# Editing a minibinder against a HIT domain-containing protein

The target is a HIT domain-containing protein from the Microgenomates group.

Target sequence: MKDCIFCKIVSGDISSYKVYEDKDFLSFLDIRPLTKGNCLVIPKKHYSWTYDVPSFGKYFEVAKKVGLAAQKTFKSDWICFLTLGLEVPHAHIRVIPRYKNDLHEAVINLNRIENFSEKQMINFAKKISQIIN

Starting binder sequence: DKKKILVNFGKIKNPATNGMKKSIKIKKVYFKDKKGNEMMLFAFPYKEDGKIHVDFSVLKKDKETGEYEVISEGEKTLPLSQKSFEVEVPN

All structures and binding effects described here were computed, not measured.

## 1. Phe42 to Leu, Phe44 to Tyr, Glu67 to Asp

Here the binder edits Phe42 to Leu, Phe44 to Tyr and Glu67 to Asp sharply lowered predicted binding. The two phenylalanines, on strand 3, had covered a target helix: Phe42 lay against Lys126, Ser129 and Gln130, and Phe44 against Ala125 and Lys126. Binder Glu67 had formed a salt bridge with target Lys72. The variant could not be placed reliably, leaving the responsible edit unknown. The starting design remained the incumbent, the best design so far.

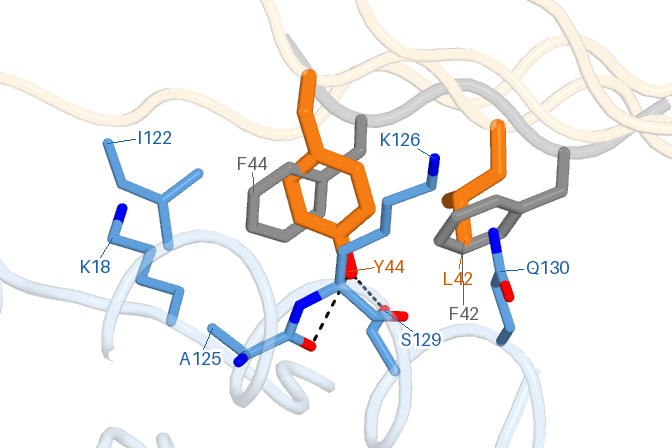
Phe42 to Leu and Phe44 to Tyr near target Ala125, Lys126, Ser129 and Gln130, with old side chains gray, new ones orange and target residues blue. Here and below, any dashes link polar atoms that lie close in one sampled model; the text follows the consensus of the predictions, so the two can differ.

## 2. Asn18 to Tyr, Ile24 to Leu, Tyr46 to Glu

With Asn18 to Tyr, Ile24 to Leu and Tyr46 to Glu in place, the target was predicted to be engaged far worse than by the incumbent. Binder Asn18 and Ile24 had only grazed target Asp13 and Lys18, respectively, while Tyr46 had rested on target Ile122. A carboxylate suits such a hydrophobic neighbor poorly, but no dependable binding geometry emerged to test that explanation.

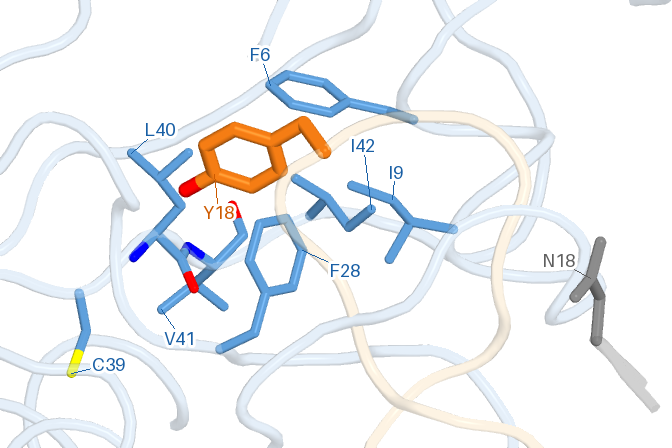
Asn18 to Tyr, overlaid on the incumbent's pose, near target Phe6, Ile9, Phe28 and Leu40.

## 3. Phe42 to Tyr, Phe44 to Tyr, Val70 to Ala

Introducing Phe42 to Tyr, Phe44 to Tyr and Val70 to Ala greatly lowered the binder's predicted affinity and left its placement uncertain. Both rings on the target helix gained a hydroxyl, and binder Val70, which had brushed target Gln130, shrank. Tyr44 was shared with the first variant, so its hydroxyl may fit badly by target Ala125, though it was never tested alone.

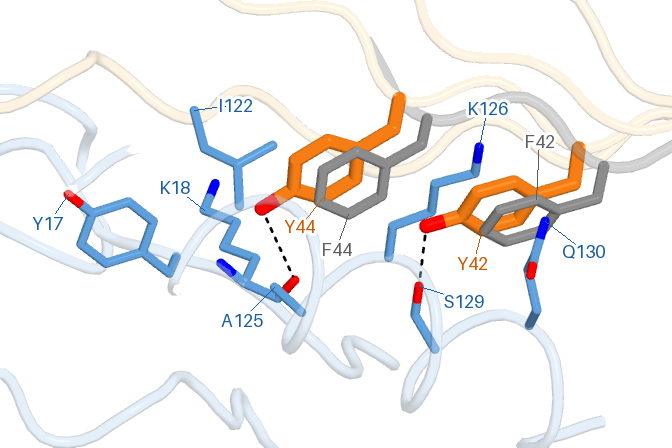
Phe42 to Tyr and Phe44 to Tyr beside target Ala125, Lys126, Ser129 and Gln130.

## 4. Thr17 to Asp, Met40 to Arg, Phe42 to His

For Thr17 to Asp, Met40 to Arg and Phe42 to His, predicted binding improved. Binder Met40 had hardly reached target Gln130, whereas Arg40 hydrogen-bonded to that residue's backbone and to target Asn133. His42 kept a ring against target Ser129 and Gln130, lost the Lys126 contact, and added hydrogen bonds to Ser129 and the Gln130 backbone. Binder position 17 made no lasting contact either way.

Helix ends expose backbone carbonyls, which plausibly explains why hydrogen-bond donors suited this spot, although the credit belongs to the edits as a group. This variant became the incumbent.

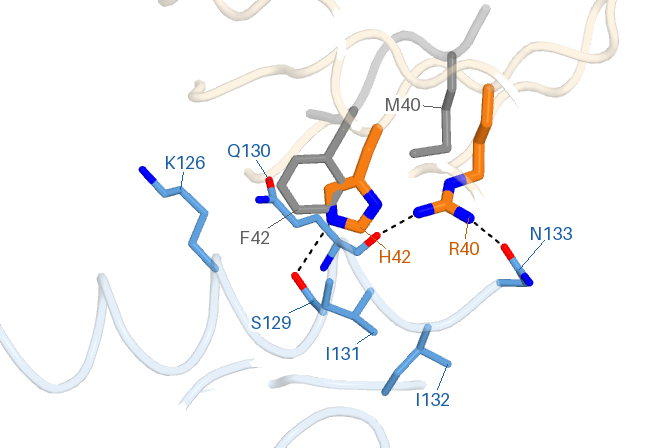
Met40 to Arg and Phe42 to His beside target Ser129, Gln130 and Asn133.

## 5. Lys13 to Phe, Lys21 to Arg, Glu67 to Asp

Here Lys13 to Phe, Lys21 to Arg and Glu67 to Asp lowered predicted binding. Binder Lys13 had skimmed target Ser11, Gly12 and Asp13, and Phe13 made no stable contact. Arg21 traded faint contacts with target Tyr17, Glu118 and Ile122 for a backbone hydrogen bond to Ser15. The shorter Asp67 kept the salt bridge to target Lys72. Elsewhere, binder Ser23, Lys28 and Phe44 lost contacts, so the cost may have been spread out.

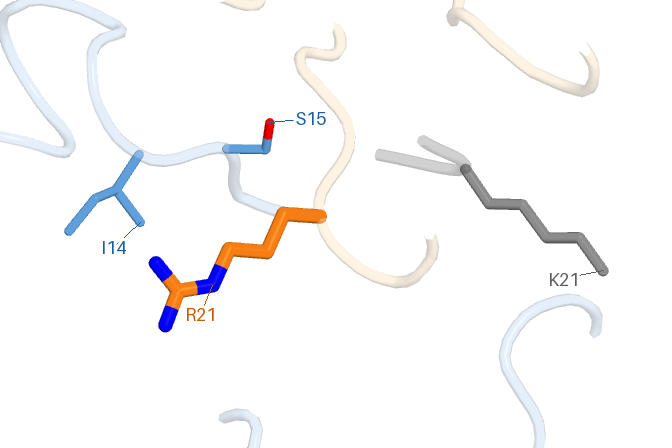
Lys21 to Arg near target Ile14 and Ser15, with the old binder overlaid on the new pose.

## 6. Tyr30 to Phe, Arg40 to Tyr, Tyr46 to Trp

With Tyr30 to Phe, Arg40 to Tyr and Tyr46 to Trp in place, modelled engagement was worse than the incumbent's. Trp46 lay on target Ile122 as the tyrosine had, and Tyr40 still bonded to the target's Gln130 backbone. However, binder positions 30 and 40 both let go of target Asn133, as did binder Lys28. Losing hold of the target's last residue is a likely explanation.

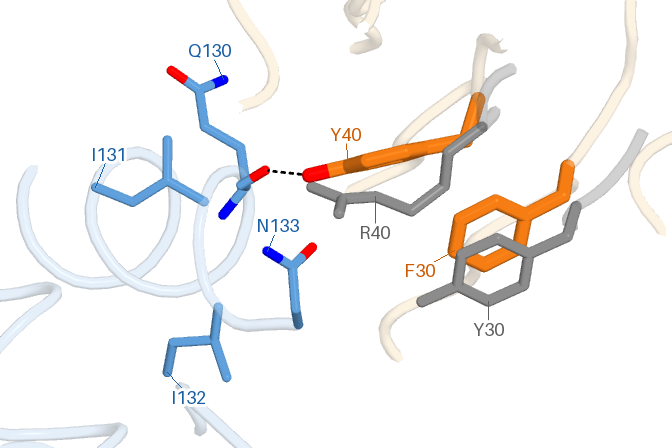
Arg40 to Tyr and Tyr30 to Phe near target Gln130 and Asn133.

## 7. Met20 to Pro

Introducing Met20 to Pro drastically lowered predicted affinity, and no trustworthy complex was obtained. This binder loop residue had made no persistent target contact. Proline restricts the backbone and removes its amide hydrogen, so it may have distorted the loop.

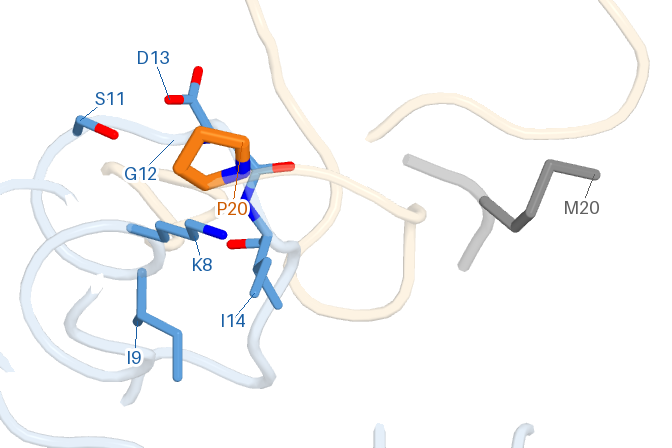
Met20 to Pro, overlaid on the incumbent's pose, near target Ser11, Gly12, Asp13 and Ile14.

## 8. Lys22 to Ala, Lys25 to Gln, Arg40 to Trp

For Lys22 to Ala, Lys25 to Gln and Arg40 to Trp, predicted binding suffered badly. Binder Lys22 had leaned on target Ser15, Lys25 had lightly touched target Glu21, and Arg40 had bonded to target Gln130 and Asn133. Each edit removed a positive charge, and rigid tryptophan is a poor mimic of arginine's flexible donor group. With the pose unresolved, these remained only possible causes.

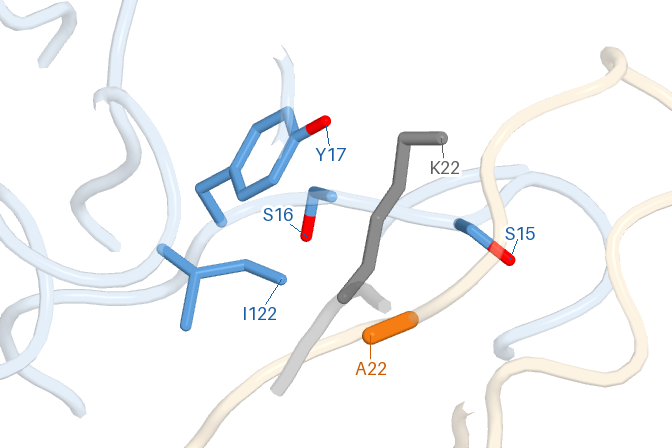
Lys22 to Ala near target Ser15, Ser16, Tyr17 and Ile122.

## 9. Asp55 to Phe

Here Asp55 to Phe strongly lowered predicted binding. On binder strand 4, the aspartate had sat against target Lys126 and formed a salt bridge with it. The variant had no reliable pose, but this lone edit suggested that the lysine needs an acidic partner, which a neutral ring cannot supply.

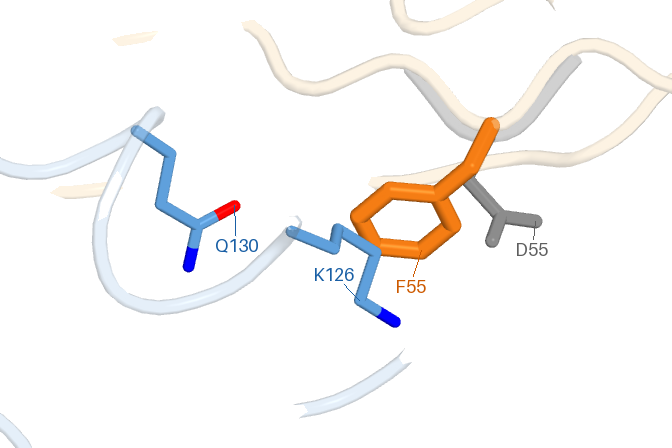
Asp55 to Phe, overlaid on the incumbent's pose, beside target Lys126 and Gln130.

## 10. Lys21 to Tyr, Lys22 to Arg, Phe44 to Ile

With Lys21 to Tyr, Lys22 to Arg and Phe44 to Ile in place, predicted engagement fell far below the incumbent's, without a credible pose. Binder Lys21 had been peripheral and Lys22 had touched target Ser15, while Phe44 had spanned target Ile122, Ala125, Lys126 and Ser129. Branched isoleucine may not cover that patch as a flat ring does, though the loop edits could also have been responsible.

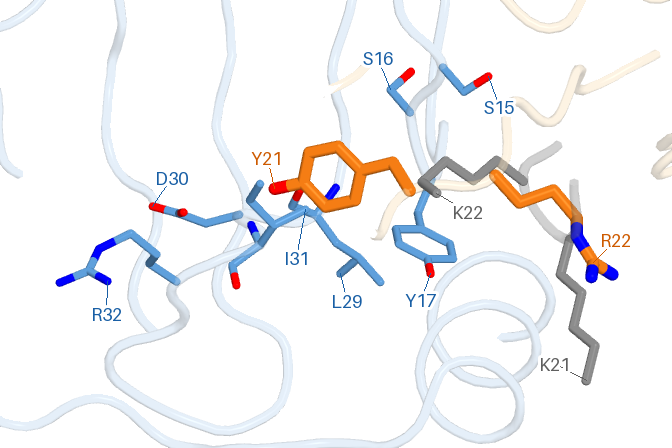
Lys21 to Tyr and Lys22 to Arg, overlaid on the incumbent's pose, near target Ser15, Tyr17, Asp30 and Arg32.

## 11. Lys2 to Leu

Introducing Lys2 to Leu greatly lowered predicted affinity and left the binder without a settled placement. Lys2, on binder strand 1, had no regular contact with the target, so the contacts did not explain this result.

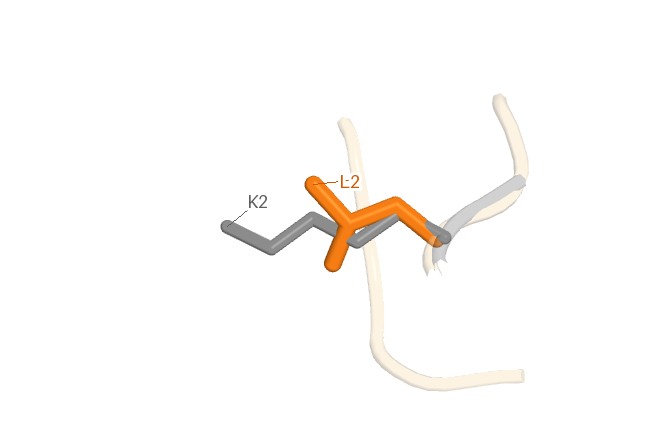
Lys2 to Leu, overlaid on the incumbent's pose, with no target residue close enough to draw.

## 12. Pro45 to Ile

For Pro45 to Ile, predicted binding improved. Neither residue held the target directly. Proline interrupts a sheet's hydrogen bonding whereas isoleucine favors strands, so a more regular binder strand 3 may have been the cause. Binder Lys22 now formed a salt bridge with target Glu118, lay against Ile122 and bonded through its backbone to Ser15. Binder Phe44 left Ile122, and Ser23 lost its bond to target Lys18. The variant became the incumbent.

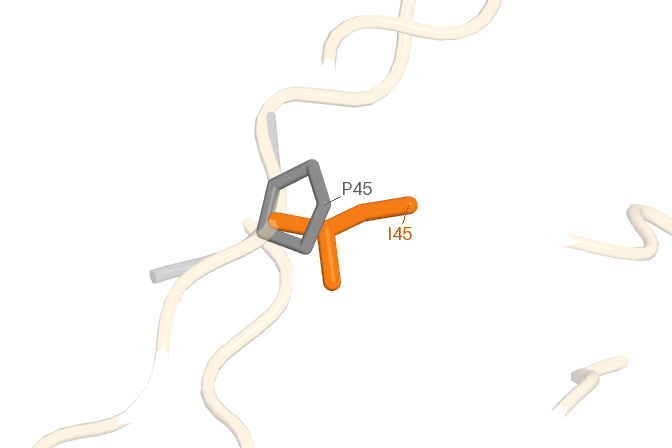
Pro45 to Ile, with no target residue close enough to draw.

## 13. Lys13 to Arg, Tyr30 to Glu, Asp55 to Phe

Here Lys13 to Arg, Tyr30 to Glu and Asp55 to Phe sharply lowered predicted binding. Arg13 kept the lysine's hydrogen bond to the target's Ser11 backbone and added a salt bridge to Asp13. Glu30 lost the tyrosine's slight contact with target Asn133, and Phe55 touched target Lys126 without the salt bridge. Binder Arg40 also lost its bond to target Gln130, and binder Glu48 approached the like-charged target Glu118. The result fitted the earlier inference that Asp55's charge matters.

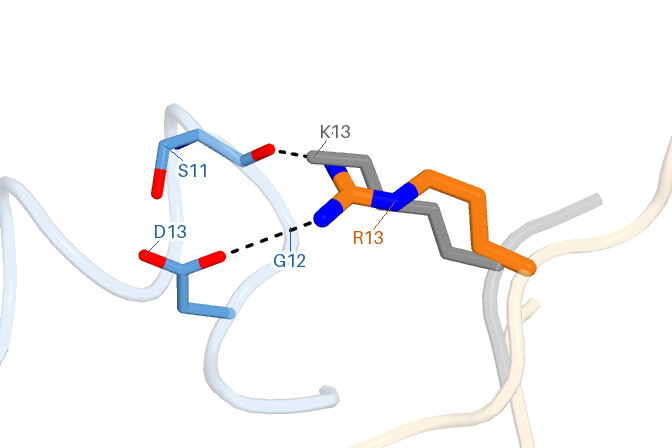
Lys13 to Arg beside target Ser11, Gly12 and Asp13.

## 14. Lys2 to Leu

With Lys2 to Leu placed in the binder now carrying Ile45, the target was predicted to be engaged about as well as by the incumbent, which was retained. Neither side chain made a lasting contact. The earlier large drop therefore probably reflected that background or a fragile prediction, rather than a need for lysine.

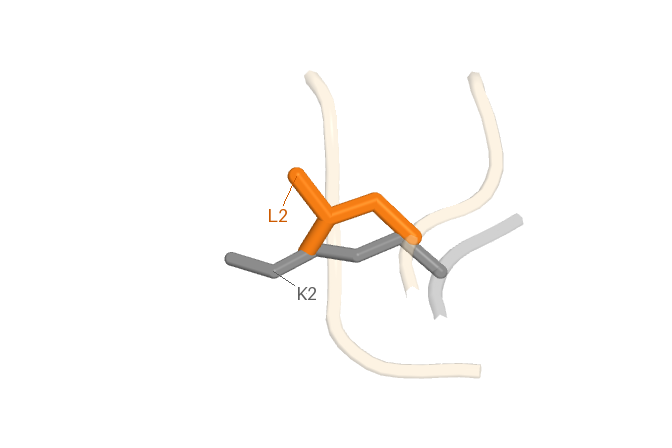
Lys2 to Leu, with no target residue near enough to be shown.

## 15. Pro15 to Met, Tyr46 to Val, His53 to Asn

Introducing Pro15 to Met, Tyr46 to Val and His53 to Asn raised predicted affinity. Met15 rested on target Ser15 as the proline had, Val46 gave up target Ile122, and position 53 stayed out of contact. Binder Lys22 settled against target Glu118. These contacts did not clearly explain the gain, but they showed that the ring at position 46 was dispensable in this setting. All three edits passed into the new incumbent.

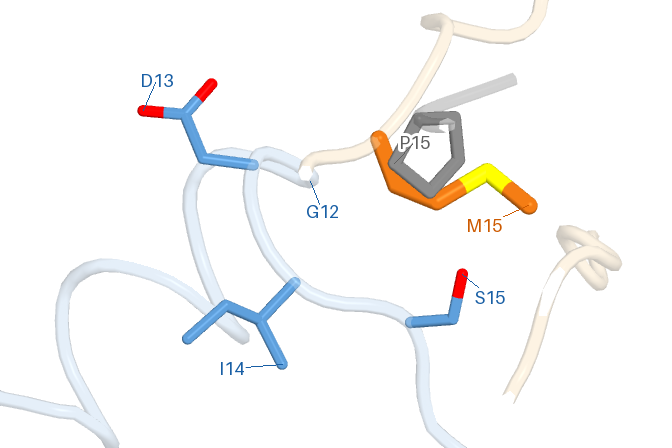
Pro15 to Met near target Gly12, Asp13, Ile14 and Ser15.

## 16. Ala16 to Leu, Lys22 to Gln, Ile24 to Val

For Ala16 to Leu, Lys22 to Gln and Ile24 to Val, predicted binding suffered. Leu16 kept the backbone hydrogen bond with target Asp13 and also nestled against that residue. Neutral Gln22 retained target Ser15 and Ile122 but lost Glu118, salt bridge included. The smaller Val24 held target Lys18 but no longer reached Tyr17. Those losses probably outweighed the gains.

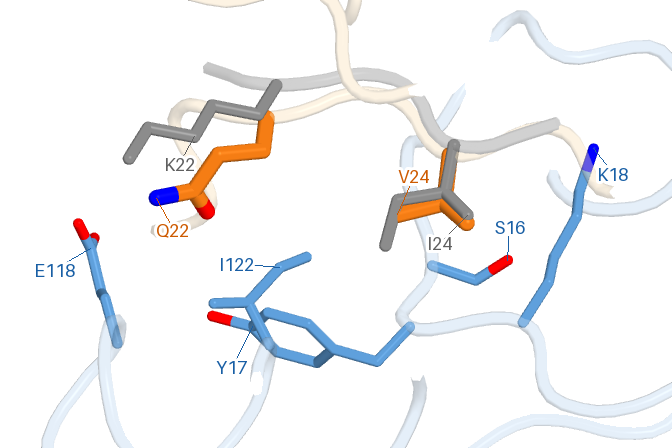
Lys22 to Gln and Ile24 to Val near target Tyr17, Lys18, Glu118 and Ile122.

## 17. Lys13 to Leu, Met20 to Phe, Leu59 to Ile

Here Lys13 to Leu, Met20 to Phe and Leu59 to Ile lowered predicted binding. Leu13 lost the lysine's hydrogen bond to target Ser11, contact with Gly12 and salt bridge with Asp13. Binder Met20 had by now lain along target Ser15, Ser16 and Tyr17, whereas the stiffer Phe20 only grazed Ser15. Position 59 remained marginal at target Gln130. A looser grip on this target loop was the likely cost.

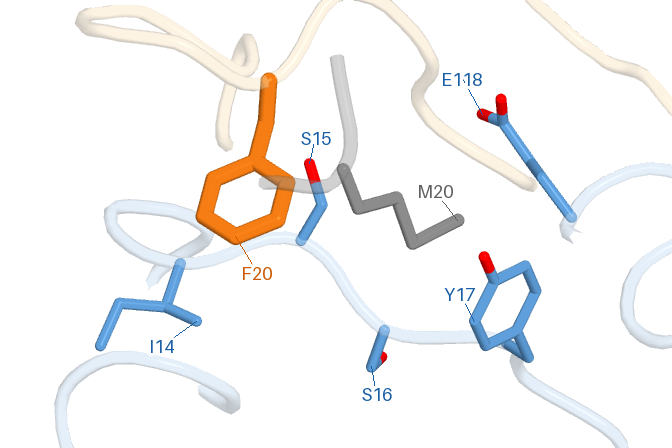
Met20 to Phe near target Ser15, Ser16 and Tyr17.

## What this target wants from a binder

The best design was variant 15, which carried Pro15 to Met, Thr17 to Asp, Met40 to Arg, Phe42 to His, Pro45 to Ile, Tyr46 to Val and His53 to Asn. It was predicted to bind far better than the starting design, with a confidently modelled interface.

Final binder sequence: DKKKILVNFGKIKNMADNGMKKSIKIKKVYFKDKKGNEMRLHAFIVKEDGKINVDFSVLKKDKETGEYEVISEGEKTLPLSQKSFEVEVPN

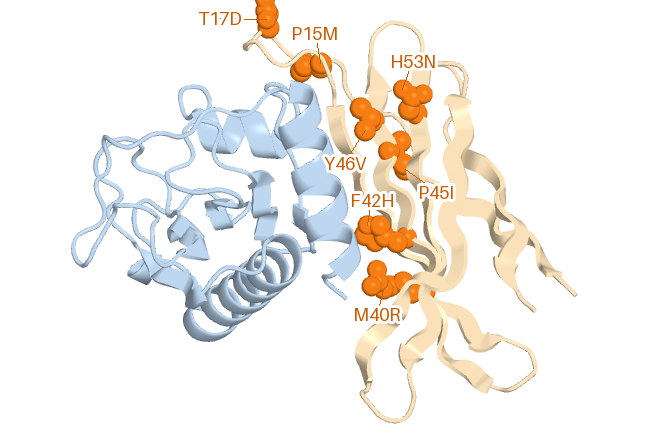
The whole final complex, with the target pale blue, the binder pale orange and side chains that differ from the start as orange spheres.

Along the target's last helix and tail, the predictions favored hydrogen-bonding side chains at binder Lys28, Arg40, His42 and Ser57, facing target Ser129 through Asn133, and a phenylalanine at position 44 over Ala125 and Lys126. They also favored complementary charges: binder Asp55 with target Lys126, Lys22 with Glu118, Lys13 with Asp13, and an acid at position 67 with Lys72.

Across target Ser15 to Val19, the preferred model used flexible or aliphatic side chains at binder Met20, Ile24 and Ile26. Away from direct contact, strand-forming isoleucine was favored over proline at position 45.

The predictions argued most directly against phenylalanine at binder position 55 and proline at position 20. Replacing Phe44, putting an aromatic at position 40, or removing the charge at position 13 or 22 also looked unfavorable, though each was tested only alongside other edits.